User: The target is a nematode protein-disulfide reductase.

Target sequence: MSELLAGTKLINQDSEELDAGEHLKGKVVGLYFSASWCPPCRQFTPKLTRFFDEIRKKHPEFEVVFVSRDREDGDLREYFLEHMGAWTAIPFGTPRIQELLEQYEVKTIPSMRIVKPNGDVVVQDARTEIQDKGNDPEALWEEWLAFYD

Starting minibinder sequence: GGNDSDLKGFTPEQERLFYRIFSAKYDAGQERHLDKMEANGQSEKDPAAFKAVKAAIYQVFLKVWKEALAEVRRRAAQ

This is the structural model for those sequences.
Amino acid sequence: MSELLAGTKLINQDSEELDAGEHLKGKVVGLYFSASWCPPCRQFTPKLTRFFDEIRKKHPEFEVVFVSRDREDGDLREYFLEHMGAWTAIPFGTPRIQELLEQYEVKTIPSMRIVKPNGDVVVQDARTEIQDKGNDPEALWEEWLAFYD
Amino acid sequence: GGNDSDLKGFTPEQERLFYRIFSAKYDAGQERHLDKMEANGQSEKDPAAFKAVKAAIYQVFLKVWKEALAEVRRRAAQ
Repeated sequence: MSELLAGTKLINQDSEELDAGEHLKGKVVGLYFSASWCPPCRQFTPKLTRFFDEIRKKHPEFEVVFVSRDREDGDLREYFLEHMGAWTAIPFGTPRIQELLEQYEVKTIPSMRIVKPNGDVVVQDARTEIQDKGNDPEALWEEWLAFYD
Repeated sequence: GGNDSDLKGFTPEQERLFYRIFSAKYDAGQERHLDKMEANGQSEKDPAAFKAVKAAIYQVFLKVWKEALAEVRRRAAQ
């Protein structure tokens, strides 16, 4: 994602702006497509947060980018700041949000992809894998890295 | 309905089965509903239709949640 999102701004939990190209360099990136109005997203987000926190203890290169389908900035920010882990988001109103939804053919949410720096998909359905195998985070991480190169 | 308290008493294996069934049914149901709404001139991208889209997605969620619970409970009774 560092290559595909170069020039795009991200925000973190402290509301600091980050350059995606620089911030995501060397990271294993999960694109998390979600929205505050989506009940199954609200059910999944805590599971993703627990998985993220566990992985980050040994693998600080794991990063998540929240790609929101919220219709208002306030909804995006409230959901991100109050219900998500210490990862990043694409700011509301950024055209790249819609471009990513189209590029990855995201029809349903919550959806999550593990992607390479150029945007190639390593794990198509990371949501289901976290739901099924997230209780053993290190084993799941090793499976993902086997495909990552 | 629709929260983790509904899974009270499930073993870890039953909980994984529930989420597997729920996720498959929810993805299929959400996609079918959104495709039908788009065919009728409604879309979640359309501001005028957004309230209806939210309500419809919530109903798909509730329906599928209940179906997944029933299926896990049915298998546990066998």

Reply: Every structure here is predicted, and every outcome reflects a computed score of the interface rather than a measurement.

User: What happens on changing the binder's phenylalanine 50 to glutamate, in helix 2?

Reply: The starting design has no reliable placement on the target, so Phe50 has no assignable contacts. The mutant is inferior by the score, and the starting design stays. Its placement is uncertain too, leaving the cost of trading a ring for a charge unexplained.

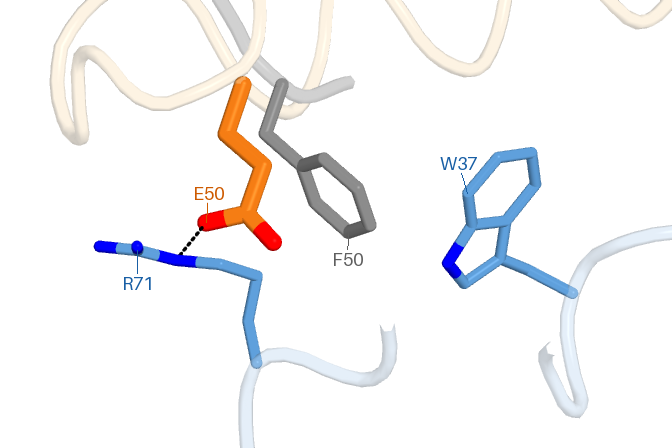
Binder phenylalanine 50 to glutamate, with the old side chain gray, the new one orange, and target Trp37 and Arg71 blue. Dashes in these pictures mark polar contacts in a single prediction; the description keeps to bonds found in a majority of the models.

User: What about arginine 16 to lysine together with phenylalanine 22 to asparagine?

Reply: Both sit in helix 1, with no known partners. This mutant is predicted to bind more weakly and is set aside. It has no dependable pose, and the effects of the two mutations cannot be separated.

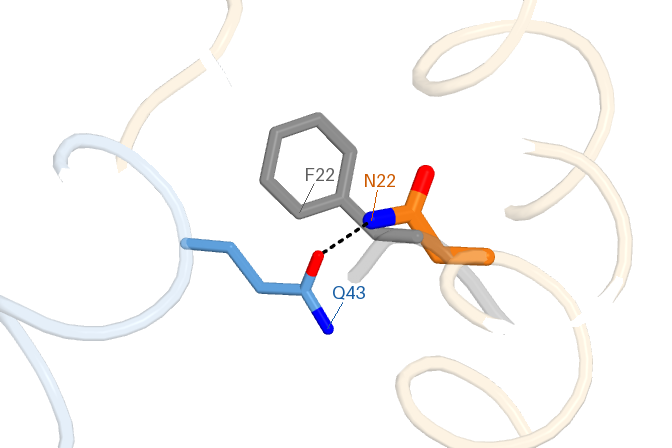
Phenylalanine 22 to asparagine with target Gln43, the old binder overlaid on the new pose.

User: And tyrosine 19 to glutamate?

Reply: What this helix 1 tyrosine touches is unresolved. Predicted binding is about the same, so the starting design remains the best design so far. The acidic replacement leaves the pose unsettled.

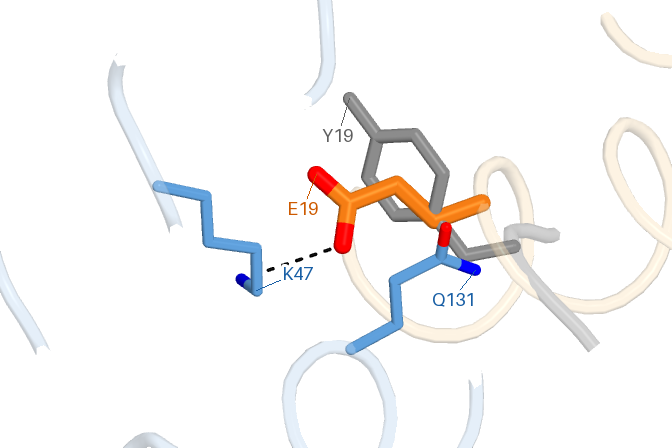
Tyrosine 19 to glutamate, with target Lys47 and Gln131.

User: How does glutamine 30 to serine fare?

Reply: Gln30, in helix 1, has no trustworthy contacts to compare. The modelled interaction gets weaker, and glutamine stays. Serine is polar but has less reach, though without a firm pose that is only a possible cause.

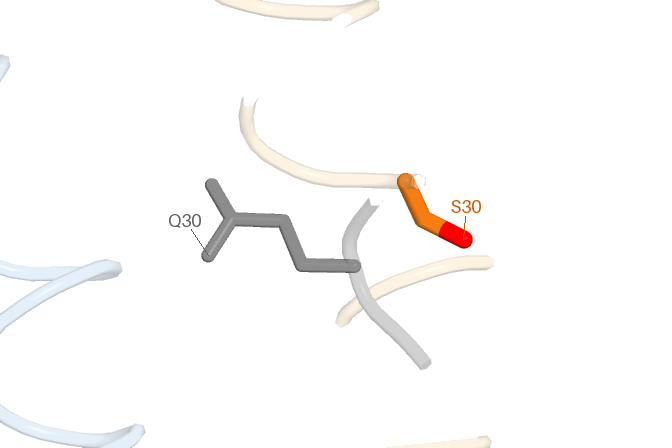
Glutamine 30 to serine, the old binder overlaid on the new pose, with no target residue close enough to draw.

User: Suppose we combine arginine 20 to threonine and phenylalanine 61 to lysine?

Reply: These lie in helices 1 and 2 respectively, their partners undetermined. The pair is expected to reduce affinity and is dropped. The binder still cannot be placed reliably, and neither mutation can be singled out.

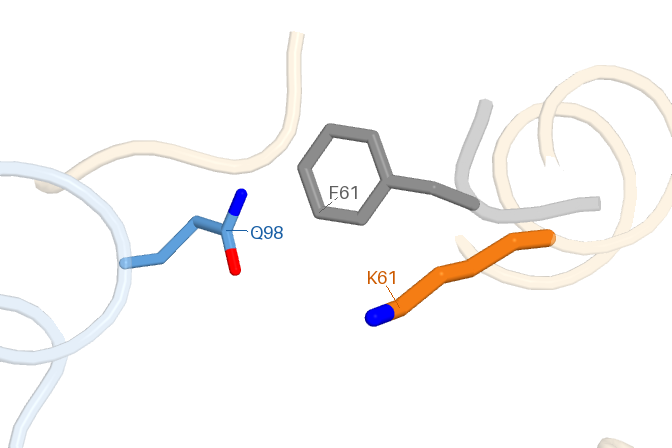
Phenylalanine 61 to lysine with target Gln98, the old binder overlaid on the new pose.

User: What does phenylalanine 50 to valine do?

Reply: Phe50's contacts remain unknown. The mutant is inferior to the starting design by the score, again with an uncertain pose. Since valine and glutamate both fall short, hydrophobicity alone may not replace the large ring, which stays.

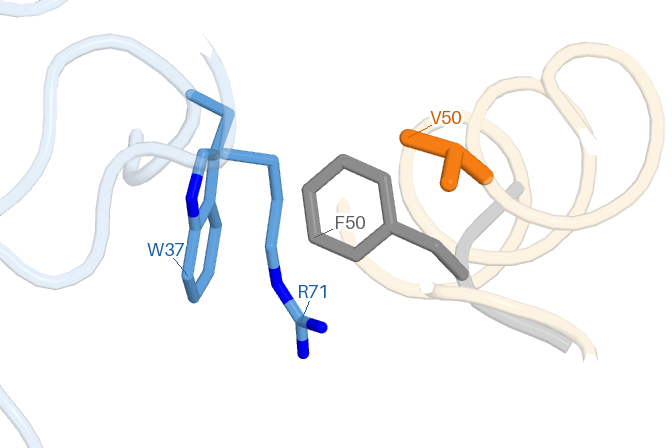
Phenylalanine 50 to valine, with target Trp37 and Arg71.

User: And phenylalanine 22 to leucine?

Reply: This helix 1 ring has no established partner. Weaker binding is predicted, so phenylalanine is retained. Leucine is hydrophobic but not aromatic, and there is no credible pose to show why that might matter.

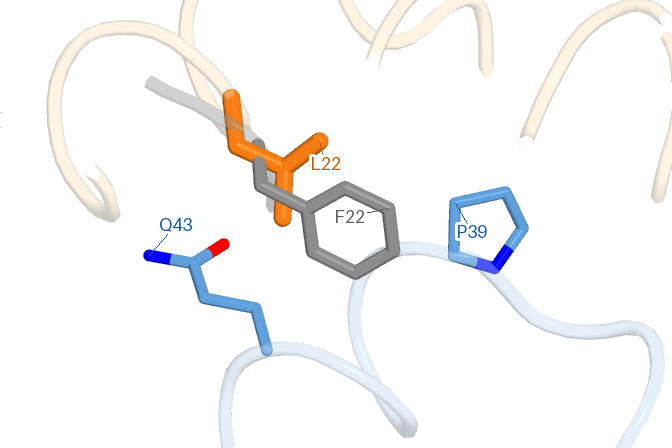
Phenylalanine 22 to leucine with target Pro39 and Gln43, the old binder overlaid on the new pose.

User: What about aspartate 27 to threonine?

Reply: Asp27 is in helix 1, its contacts likewise undefined. The mutation is expected to reduce affinity and is not kept. Losing the charge or putting a beta-branched residue in a helix could be responsible, but the placement is too doubtful to tell.

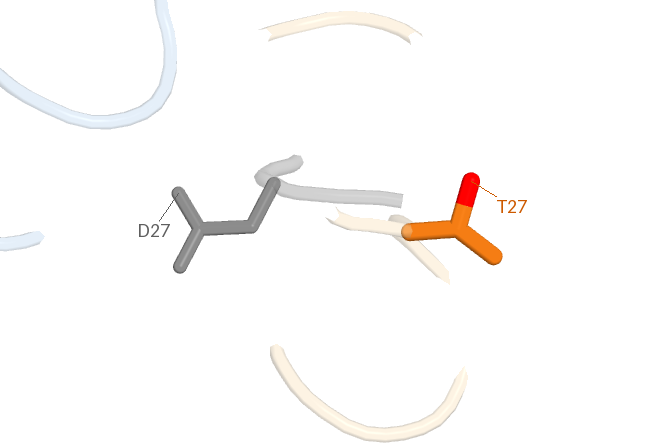
Aspartate 27 to threonine, the old binder overlaid on the new pose, with no target residue in drawing range.

User: How about asparagine 3 to glutamine plus tyrosine 58 to glycine?

Reply: Neither Asn3, in the opening loop, nor Tyr58, in helix 2, has defined contacts. The score is essentially unchanged, so the starting design stands. This mutant can be placed, with Gln3 grazing target Gln43 and Gly58 grazing target Pro39, but such faint contacts explain little.

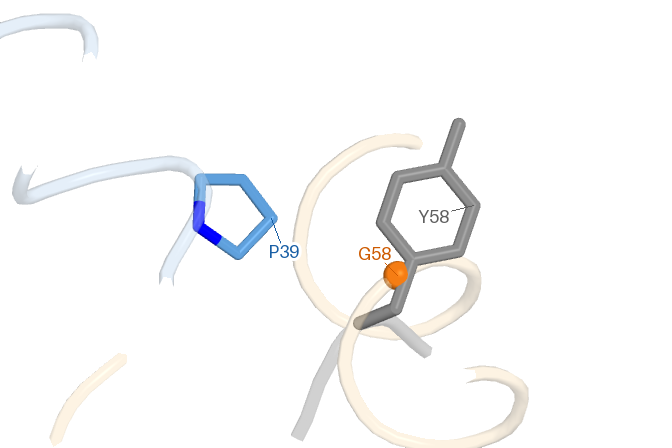
Tyrosine 58 to glycine, with target Pro39.

User: What happens with leucine 34 to valine?

Reply: Leu34 sits in helix 1 with no assignable partner. The mutant is predicted to bind more tightly and becomes the best design so far. It has a defined pose, with Val34 against target Lys107. The smaller side chain may fit beside lysine's hydrocarbon stem, although that contact alone hardly explains why the whole binder settles.

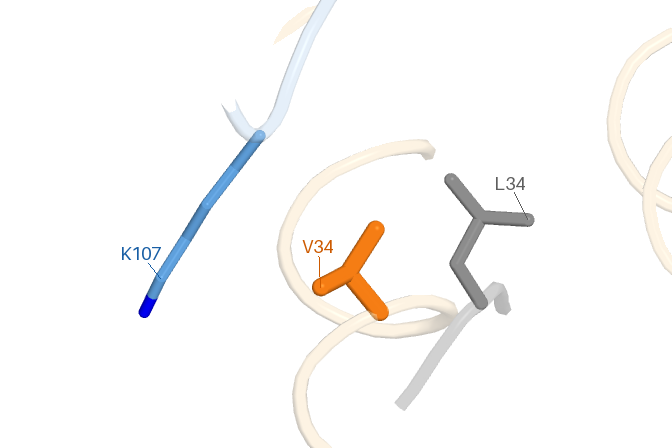
Leucine 34 to valine, with target Lys107.

User: From that design, what does glutamine 30 to glutamate do?

Reply: Gln30 rests against target Thr108 and hydrogen-bonds to the backbone of target Ile109. The modelled interaction gets far weaker, so glutamine stays. The reliable pose is lost. Glutamate has a similar shape but adds a charge and cannot donate a hydrogen bond. Taken with the serine mutant, this suggests the site needs both glutamine's reach and its neutral amide.

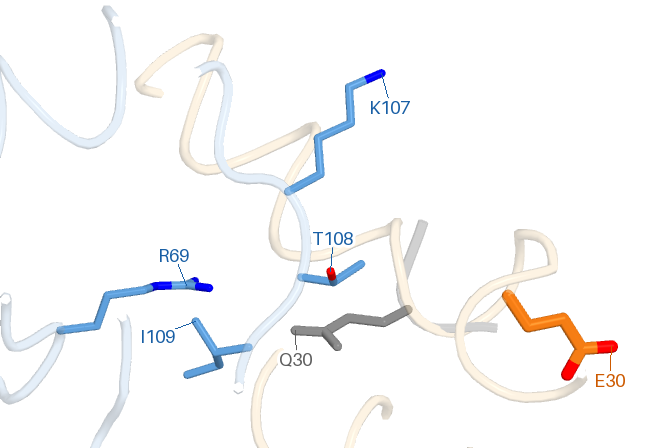
Glutamine 30 to glutamate, overlaid on the earlier design's pose, with target Arg69, Lys107, Thr108 and Ile109.

User: And glutamate 31 to phenylalanine?

Reply: Glu31, in helix 1, lies against target Lys107 and Thr108. This mutant is far inferior by the score and is discarded. It can no longer be placed with confidence. An acid probably suits the lysine's positive surroundings better than a bulky, nonpolar ring does.

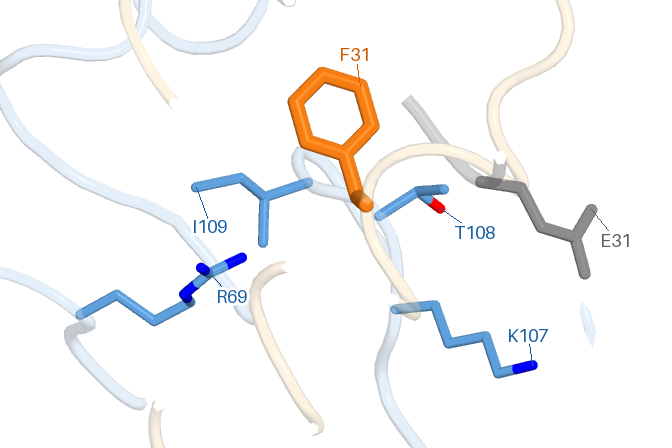
Glutamate 31 to phenylalanine, overlaid on the earlier design's pose, with target Arg69, Lys107, Thr108 and Ile109.

User: What about tyrosine 19 to tryptophan?

Reply: In the best design so far, Tyr19 leans on target Lys47. The mutation is expected to enhance affinity and is carried forward with Val34. Trp19 touches both Gln43 and Lys47 on the target, while a backbone hydrogen bond between binder Glu44 and target Arg71 disappears. Glutamate made little difference here in the unsettled starting design, so the gain plausibly comes from extra surface that the larger ring covers.

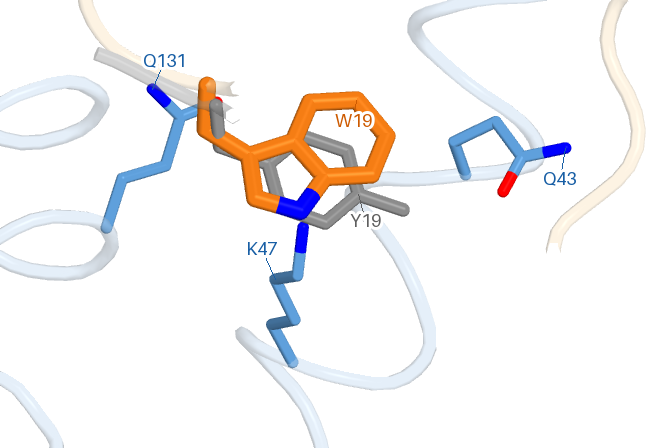
Tyrosine 19 to tryptophan, with target Gln43, Lys47 and Gln131.

User: How does phenylalanine 50 to methionine fare?

Reply: Phe50 now nestles against target Trp37 and Arg71. The mutant is predicted to bind far more weakly, so phenylalanine stays. No dependable pose survives. With glutamate, valine and methionine all inferior, the likely requirement is a flat aromatic face to meet the tryptophan ring and arginine's planar charged group.

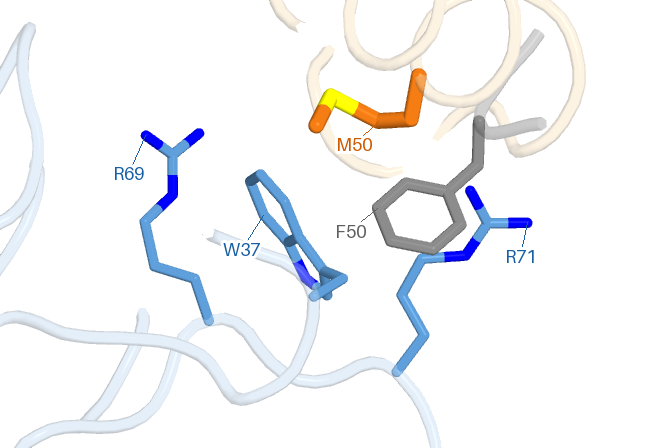
Phenylalanine 50 to methionine, with target Trp37, Arg69 and Arg71.

User: And serine 23 to asparagine?

Reply: Ser23, in helix 1, hydrogen-bonds to target Gln131. Expected affinity hardly changes, and serine is retained. Asn23 keeps that bond, adds one to target Thr128 and touches target Arg127. Binder Arg16 and Trp19 also gain contacts with target Asp132 and Gln131 respectively. The contacts do not explain why these additions bring no benefit.

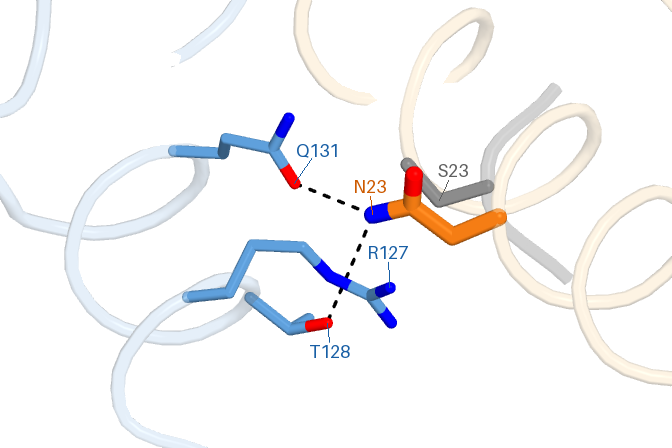
Serine 23 to asparagine, with target Arg127, Thr128 and Gln131.

User: What about tyrosine 26 to isoleucine with lysine 54 to tyrosine?

Reply: Tyr26 in helix 1 lies on target Pro40, and Lys54 in helix 2 on target Trp37. The modelled interaction becomes much weaker, and neither mutation is kept. Both new residues retain those partners, and binder Ile57 also reaches Trp37, but binder Asp27 loses contact with target Thr108. Isoleucine may cover proline less well than a ring, or Tyr54 may shift the helices; the pair does not reveal which mutation is responsible.

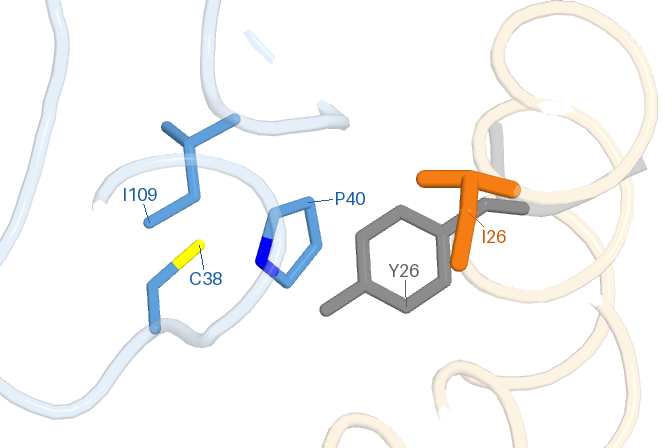
Tyrosine 26 to isoleucine, with target Cys38, Pro40 and Ile109.

User: What does phenylalanine 61 to tyrosine do?

Reply: Phe61, in helix 2, covers target Pro39 and Pro40. The mutant is superior by the score, so Tyr61 joins Trp19 and Val34 in the best design so far. It preserves both proline contacts and adds a hydrogen bond to target Gln43. The hydroxyl probably helps by reaching a polar partner without sacrificing the ring's packing.

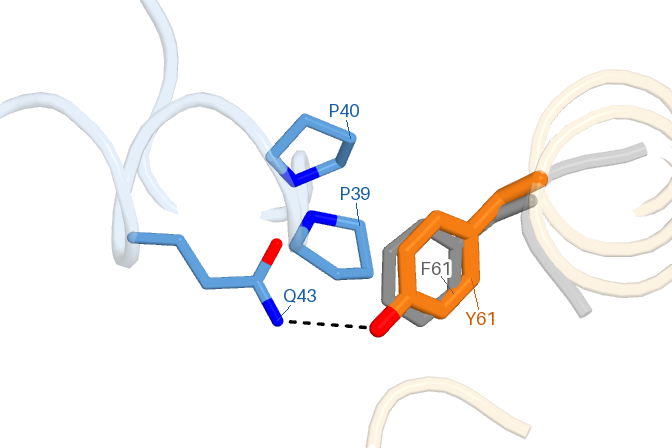
Phenylalanine 61 to tyrosine, with target Pro39, Pro40 and Gln43.

User: Suppose we combine aspartate 4 to glutamate and valine 34 to leucine?

Reply: Asp4, in the opening loop, only brushes target Gln43, while Val34 sits against target Lys107. Tighter binding is predicted, and both mutations are carried forward. Glu4 still just skims Gln43, Leu34 lightly touches target Arg69 and Lys107, and binder Glu31 loses contact with target Thr108. These contacts do not account for the gain, and neither mutation can take the credit alone. Position 34 is back to its original leucine, so valine is not essential in this background.

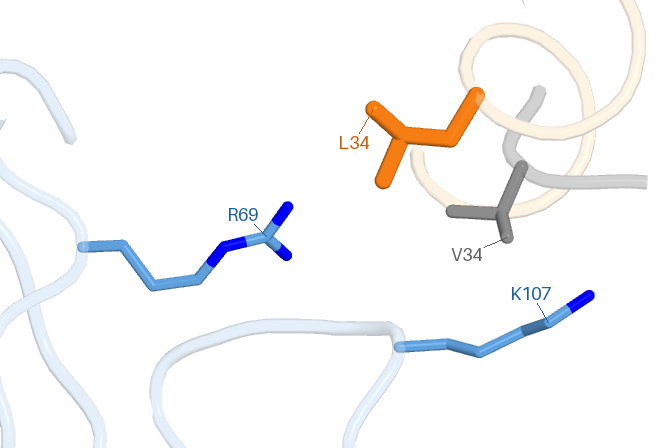
Valine 34 to leucine, with target Arg69 and Lys107.

User: And asparagine 3 to aspartate?

Reply: Asn3, in the same loop, has no persistent contact with the target. The modelled interaction is about as strong as before, so asparagine stays. Asp3 finds no regular partner either, which probably explains why the added charge matters little.

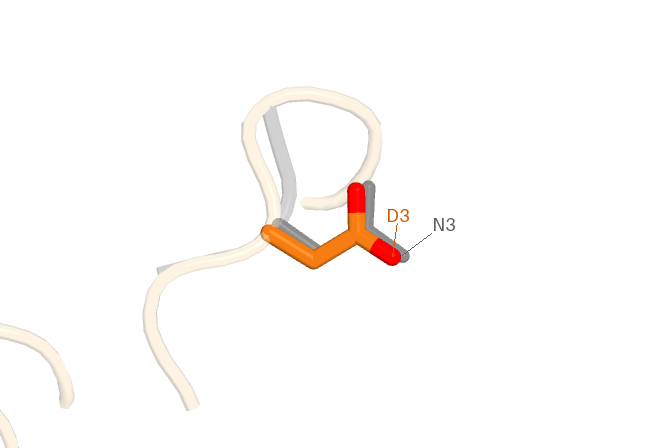
Asparagine 3 to aspartate, with no target residue near enough to draw.

User: Which design is best overall, and what does this target want from a binder?

Reply: The best design is: GGNESDLKGFTPEQERLFWRIFSAKYDAGQERHLDKMEANGQSEKDPAAFKAVKAAIYQVYLKVWKEALAEVRRRAAQ

It differs from the start by aspartate 4 to glutamate, tyrosine 19 to tryptophan and phenylalanine 61 to tyrosine. It is predicted to bind far more tightly than the starting design, with a confidently modelled interface.

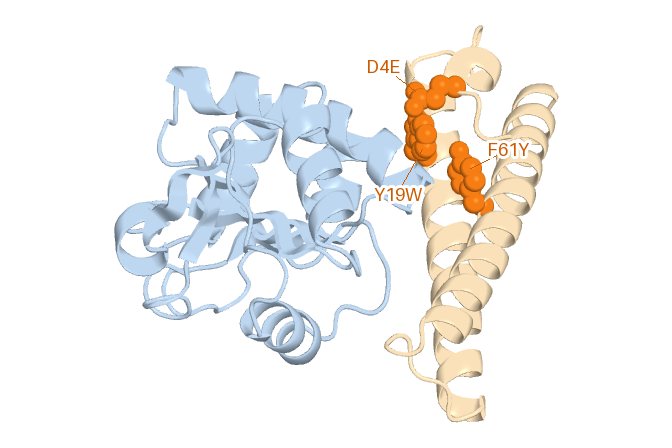
The whole final complex, with the target pale blue, the binder pale orange and the side chains that differ from the start as orange spheres.

The predictions favor aromatic side chains along the target stretch from Trp37 to Lys47. Binder Phe50 meets target Trp37 and Arg71, Trp19 spans target Gln43 and Lys47, and Tyr61 covers target Pro39 and Pro40 while hydrogen-bonding to Gln43. Binder Phe22, Tyr26 and Tyr58 also lie on those prolines, with Lys54 on target Trp37 and Trp65 on target Gln43, though their individual contributions are less certain.

Beside this patch, they favor well-matched polar groups, especially a neutral amide at binder position 30 for the backbone of target Ile109, and glutamate at 31 beside target Lys107. Binder Asp27, Asp35 and Glu44 form salt bridges with target Arg127, Lys107 and Arg69 respectively. Binder Arg20 pairs with target Asp132, and a small polar residue at 23 suffices for target Gln131.

The predictions argue against non-aromatic replacements for binder Phe22 or Phe50, shortening or charging Gln30, threonine at 27, a bulky hydrophobic ring at 31, and combining Ile26 with Tyr54. They show little preference at loop position 3, and extra contacts alone, as with Asn23, do not guarantee better predicted affinity.